Minibinder variants against divalent cation tolerance protein

The target is divalent cation tolerance protein.

Target sequence: MTSDISPSAWLTVLTTTDAADKAEHLARGAVQARHAACAQINGPVTSVYRWKGEIETAQEWQILFKTSEGRYPELEAWLLGAHDYDTPEVIATPVVRGSAGYLAWMEQETAG

Starting binder sequence: REPFFFMRDLRERARRAIANGDRETARELLAYAERQLARAEAHPAKGGTKKYRSVVEMLRRFLQ

Backbone model:
Amino acid sequence: MTSDISPSAWLTVLTTTDAADKAEHLARGAVQARHAACAQINGPVTSVYRWKGEIETAQEWQILFKTSEGRYPELEAWLLGAHDYDTPEVIATPVVRGSAGYLAWMEQETAG
Amino acid sequence: REPFFFMRDLRERARRAIANGDRETARELLAYAERQLARAEAHPAKGGTKKYRSVVEMLRRFLQ
Repeated sequence: MTSDISPSAWLTVLTTTDAADKAEHLARGAVQARHAACAQINGPVTSVYRWKGEIETAQEWQILFKTSEGRYPELEAWLLGAHDYDTPEVIATPVVRGSAGYLAWMEQETAG
Repeated sequence: REPFFFMRDLRERARRAIANGDRETARELLAYAERQLARAEAHPAKGGTKKYRSVVEMLRRFLQ
């Protein structure tokens, strides 16, 4: 597979939540529904951001999903409906390269 | 162990309890939503205070 500027078939998708148990439920739910092949939870992390004019610091948990371009709309819709934040973070990053075996596995786990 | 509901499921279960006149389930869901609202209000920046408040108001109105 040669490198080019074509859209990636695969994505990593990041969201955050404010509790470890919520992160676990989000990760499990999306994978059970096959909206993602897997999810990795990282946390606690320290988040620093401006909110309503103030700089705030909070403890959060990140969930990184691995999924296909084709499944992304379903994953996004599911996360937006499942998430309890007023404005949840849901952002995707293209997978530029991956090992063939791993990408084949991702395809299997996101196939309908 | 305490039950967990995704926001969409919480709303759906609340609406279903109201539609069925199921006051016992509505009380249980209200207690859950009130606990989640309290957690969100303790850390208000990104928490779902508006979403949980909406569910609480809906259930309280039904149980009134």

All structures and binding outcomes here are predicted by computer, and none has been measured.

Design 1 applies R8A/A45L/K51R to the starting binder, and predicted affinity falls. In the starting complex, binder R8 hydrogen-bonds to the backbone of target A77 and G81, A45 rests on target Y49 and W51, and K51 bonds to the backbone of target H83 and Y85. The variant cannot be placed reliably, so its contacts are unknown. Losing the long, hydrogen-bonding arginine at position 8 is one possible cause. The starting binder remains the current lead.

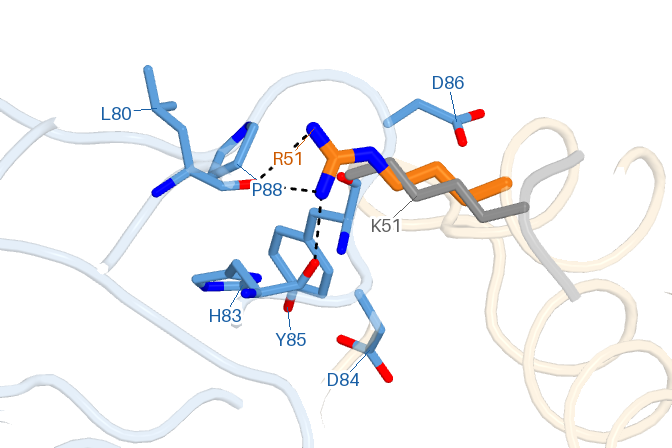
Binder K51R near target H83, Y85 and D86, with the old side chain gray, the new one orange and target residues blue. In every panel, a dashed line is a polar contact in that particular model; only those that persist from model to model count as bonds in the text.

Design 2, R39Q/K46N, is predicted to weaken binding greatly. Binder R39 only grazes target A19 and D21, whereas loop residue K46 lies against target Y49 and Y85 and forms a salt bridge with E60. No dependable complex emerges. The short, neutral asparagine is the likelier culprit, though it is not tested alone.

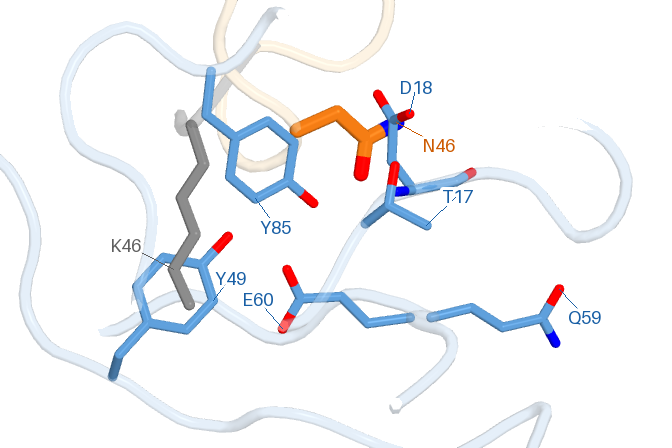
Binder K46N, overlaid on the earlier pose, near target Y49, E60 and Y85.

With R39K/K51I in design 3, predicted affinity falls sharply, and the binding geometry is uncertain. R39K preserves the charge at a peripheral site. Isoleucine at 51, in the binder's third helix, has no side-chain donor for the target backbone at H83 and Y85, which probably matters more.

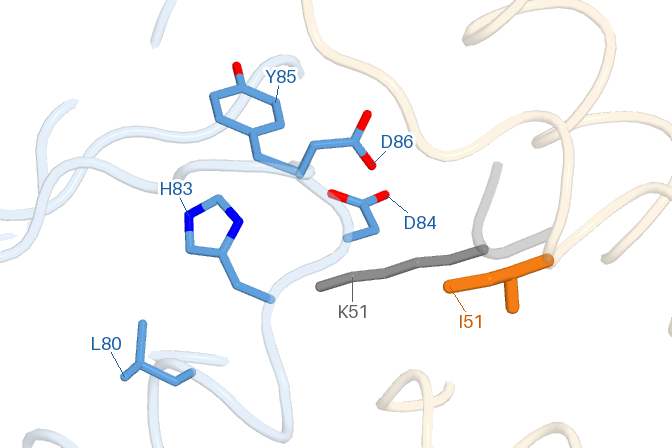
Binder K51I beside target H83, D84 and Y85.

Design 4, K46M/K50I/K51R, is predicted to be harmless, with about the same affinity. Binder M46 still touches target Y85 but gives up Y49 and the E60 salt bridge. Binder R51 keeps the lysine's bonds to the target backbone and adds one to L80, while the backbones of binder T49, I50 and R51 gain bonds to target D86. These gains may offset the lost charge pair. The mutations are not carried forward.

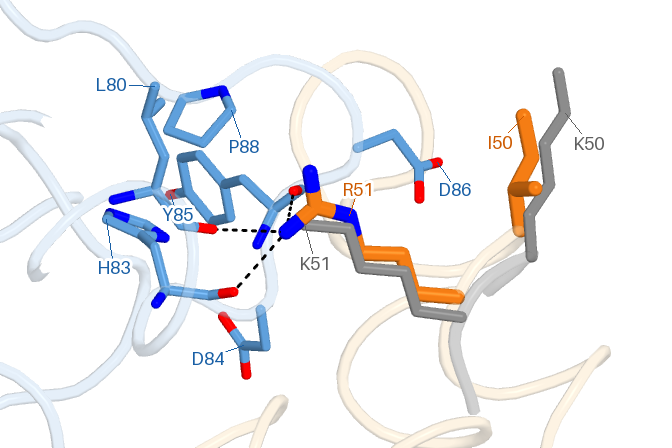
Binder K50I/K51R with target L80, H83, Y85 and D86.

The single mutation M7L in design 5 is predicted to be harmful. M7, in the binder's first helix, shares a backbone hydrogen bond with target A82 and leans on D84. Branched leucine may fit less easily than flexible methionine, but there is no trustworthy structure to confirm this.

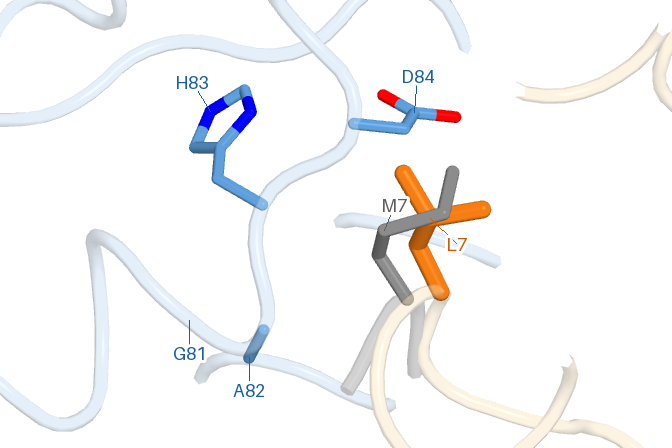
Binder M7L next to target A82 and D84.

Design 6 carries F6I/Y52R and is predicted to weaken binding severely. In the current lead, binder F6 nestles among target H25, L26, W78 and A82, and binder Y52 both touches and hydrogen-bonds to target D84. The variant's placement is unresolved. Both aromatic rings go at once, and offering an arginine to the aspartate does not rescue the design.

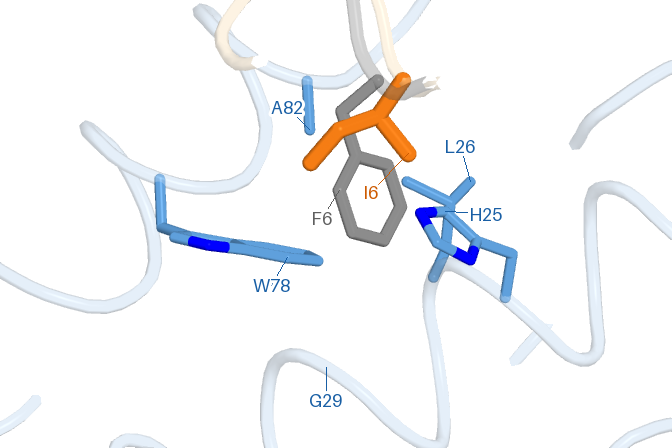
Binder F6I among target H25, L26, W78 and A82.

For design 7, K46F/K51H/Y52N, predicted affinity falls steeply. The modelled complex is unreliable, but each mutation has a plausible cost. Phenylalanine cannot form a salt bridge with target E60, histidine reaches less far toward the target backbone than lysine, and asparagine offers target D84 less surface than tyrosine.

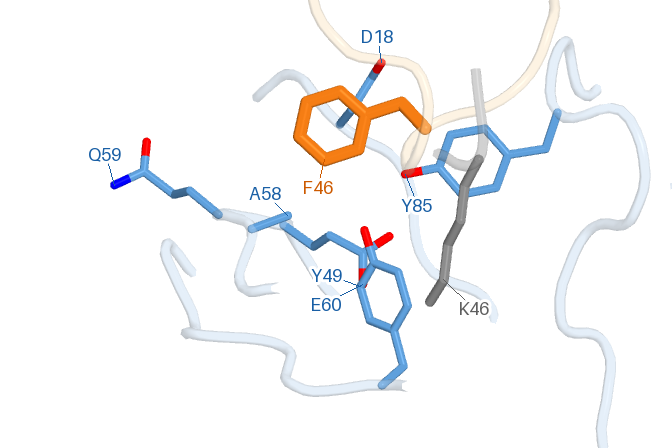
Binder K46F, superimposed on the earlier pose, near target Y49, E60 and Y85.

Design 8, F6T/H43R, is predicted to strengthen binding greatly. The small binder T6 retains only target A82 among the phenylalanine's partners, and neither histidine nor arginine at loop position 43 makes a persistent contact. Elsewhere, the backbones of binder G47, T49 and K50 gain hydrogen bonds to target D86, while binder A45 leaves target Y49. The loop may be settling differently, but contacts at the mutated sites do not explain the gain. This becomes the current lead.

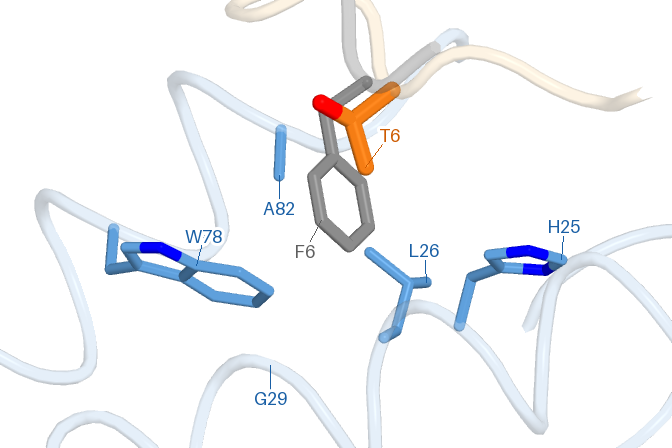
Binder F6T with target H25, L26, W78 and A82.

Design 9 adds F4L/F5I/T6F, and predicted affinity rises. Binder L4 keeps contact with target K22 and H25, adds D21, and bonds to H25 through its backbone. Binder I5 merely brushes H25, while the restored F6 covers target H25, L26, G29, W78 and A82. Binder R39 gains a salt bridge with target D21, though it also nears the positive K22. Binder R8 loses contact with target W78, and T49 loses its bond to target D86. Refilling the largely nonpolar patch plausibly helps, but no mutation is isolated. All three are carried forward in the current lead.

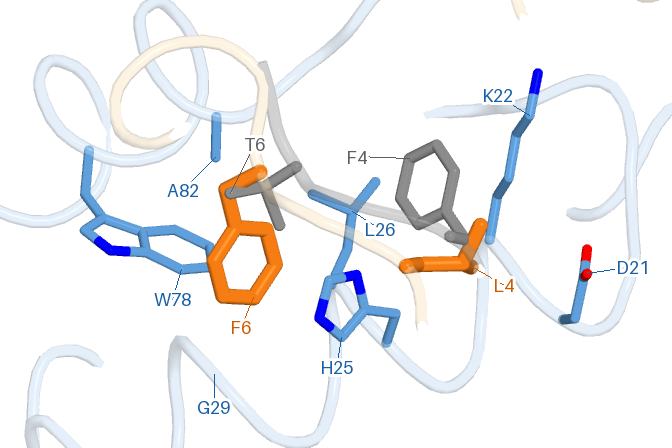
Binder F4L/T6F facing target D21, K22, H25, L26 and W78.

Design 10, R43E/K46A/G47D, is predicted to be very harmful. In the current lead, binder R43 now forms salt bridges with target D18 and D84, K46 pairs with target E60, and G47 bonds backbone to backbone with target D86. The variant has no reliable placement. Removing two positive charges and adding two negative ones probably makes this loop repel the acidic surface.

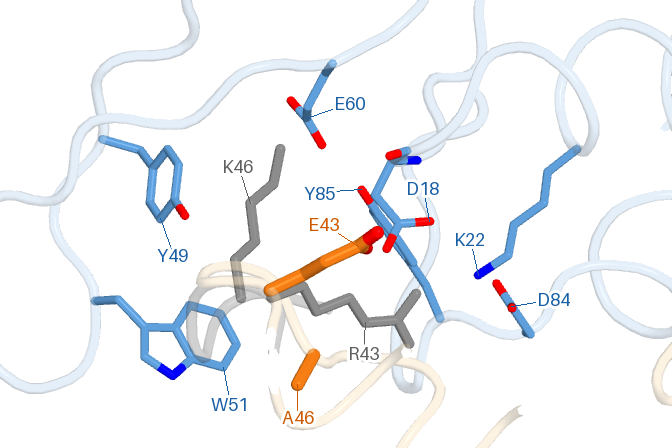
Binder R43E/K46A, overlaid on the earlier pose, near target D18, E60 and D84.

L4W alone, in design 11, is predicted to be helpful. Tryptophan in the binder's opening loop keeps the contacts with target K22 and H25, trades D21 for L26 and D84, and hydrogen-bonds to D84. Its broad ring and NH donor appear to suit a site that mixes nonpolar surface with an acid. The gain comes even though binder R39 leaves target D21 and K22, and binder F6 leaves target G29. This design becomes the current lead.

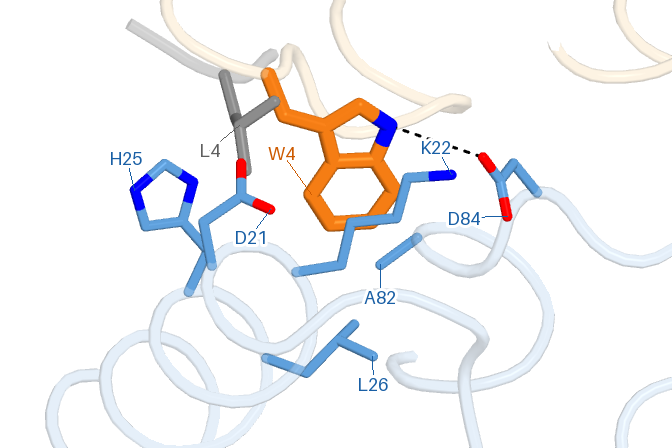
Binder L4W among target K22, H25, L26 and D84.

Design 12 introduces F6L/R43K, and predicted affinity falls. Binder L6 no longer reaches target L26. Binder K43 keeps the salt bridge with target D18 but loses D84 and Y85, suggesting that lysine cannot span the partners of arginine's wider head group. Hydrogen bonds from binder W4 to target H25 and from binder R8 to target A77 also disappear. Either mutation could be responsible.

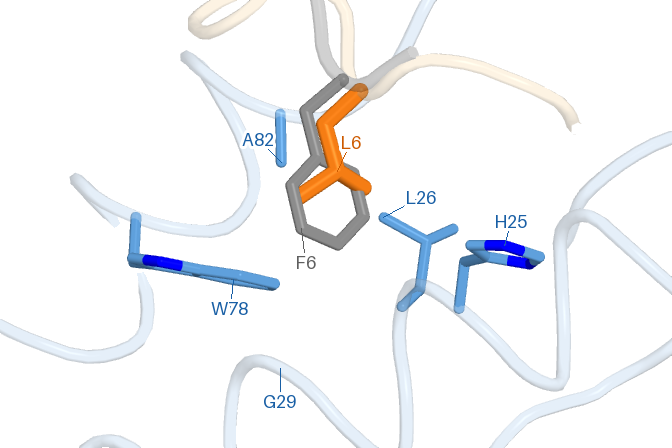
Binder F6L beside target H25, L26, W78 and A82.

Design 13, F6P, is predicted to weaken binding. Proline touches target H25 and A82 but misses L26 and W78. Binder W4 loses its backbone bond to target H25, and binder R43 its bond to the backbone of target D84. New contacts by binder A45, K46 and K51 do not compensate. In this background the phenyl ring seems useful, although proline's rigid backbone may also contribute to the loss.

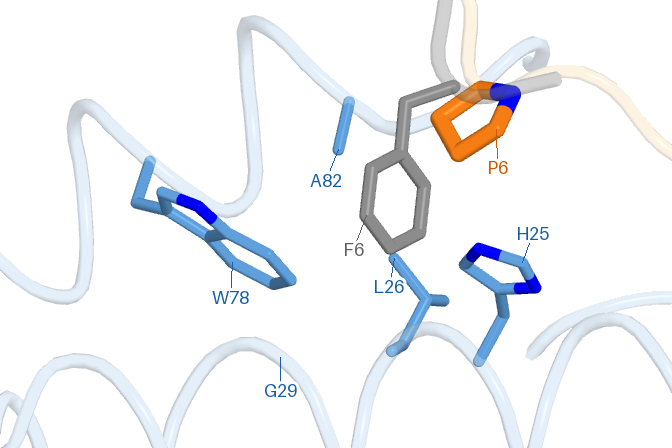
Binder F6P near target H25, L26, W78 and A82.

With R8I/K46E in design 14, predicted affinity falls a long way, and the docking is uncertain. Isoleucine cannot reproduce the side-chain bonds from binder R8 to the backbone of target A77 and W78. Glutamate at 46 would face target E60 with a like charge. Both are plausible costs.

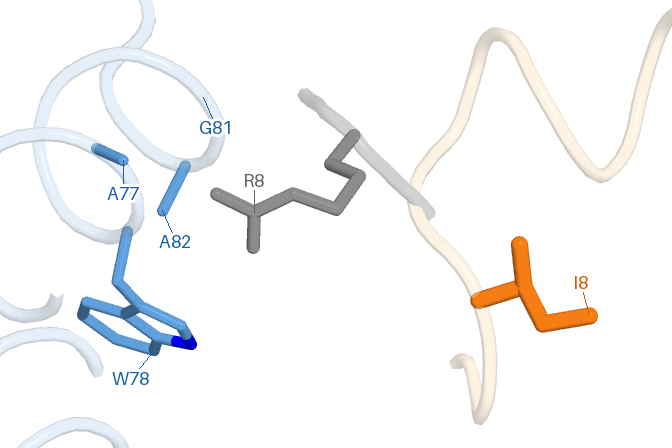
Binder R8I, placed on the earlier pose, with target A77, W78 and G81.

Design 15, A45E/Y52N, is predicted to be strongly harmful. In the current lead, the backbone of binder A45 bonds to target E56, so glutamate here could bring two acids together. Asparagine at 52 may be too short to replace tyrosine against target D84. Without a credible structure, both explanations stay tentative.

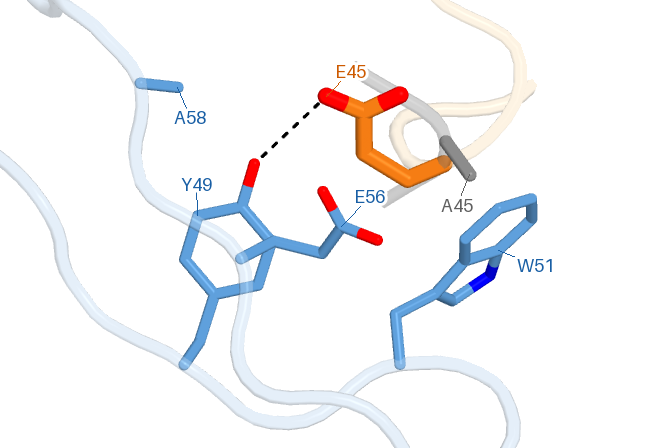
Binder A45E near target Y49, W51 and E56.

K46M/K50Y in design 16 is predicted to weaken binding. Binder Y50 contacts target D86 much as lysine does. Binder M46 touches target Y49 and E60 but loses W51 and the salt bridge. Binder R43 also lets go of target D84 and Y85 while settling against D18, and binder K51 gains a backbone bond to target D86. Design 4 tolerates K46M, perhaps because it gains more hydrogen bonds in exchange.

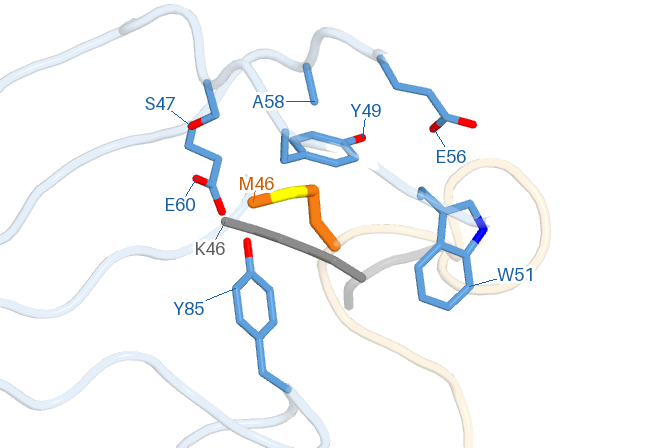
Binder K46M with target Y49, W51 and E60.

The best design overall is design 11, which differs from the start by F4W/F5I/H43R. It is predicted to bind far more strongly, and its interface is modelled with confidence.

Final binder sequence: REPWIFMRDLRERARRAIANGDRETARELLAYAERQLARAEARPAKGGTKKYRSVVEMLRRFLQ

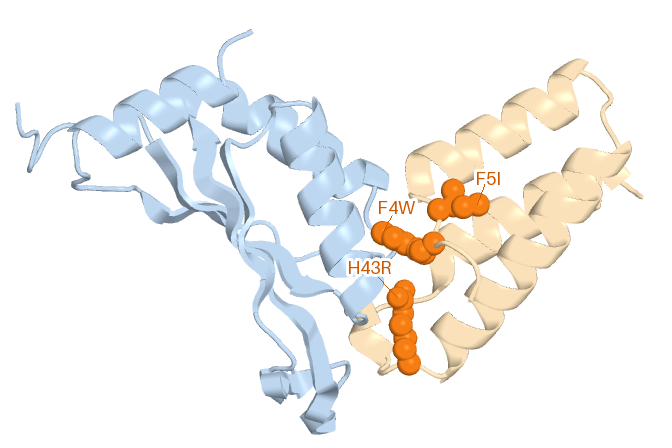
The whole final complex, with the target pale blue, the binder pale orange and the side chains of F4W/F5I/H43R as orange spheres.

Against this target, the predictions favor aromatic side chains in the binder's opening loop. Tryptophan at 4 spans target H25, L26 and D84, and phenylalanine at 6 covers target L26, W78 and A82, although threonine at 6 appears in one much improved design. In the first helix they favor methionine over leucine at 7 and, on evidence from combined mutations, arginine at 8 to bond with the target backbone.

They also favor a positive binder loop, with arginine at 43 for target D18 and D84 and lysine at 46 for target E60. The binder backbone at 47 and 50 engages target D86, and the side chain at 50 seems less critical. Position 51 appears to want a long donor, lysine or arginine, and position 52 a tyrosine against target D84. The predictions argue against acidic residues across binder positions 43 to 47, proline at 6, and shorter side chains at 8, 51 and 52, though of these only the proline is tested alone.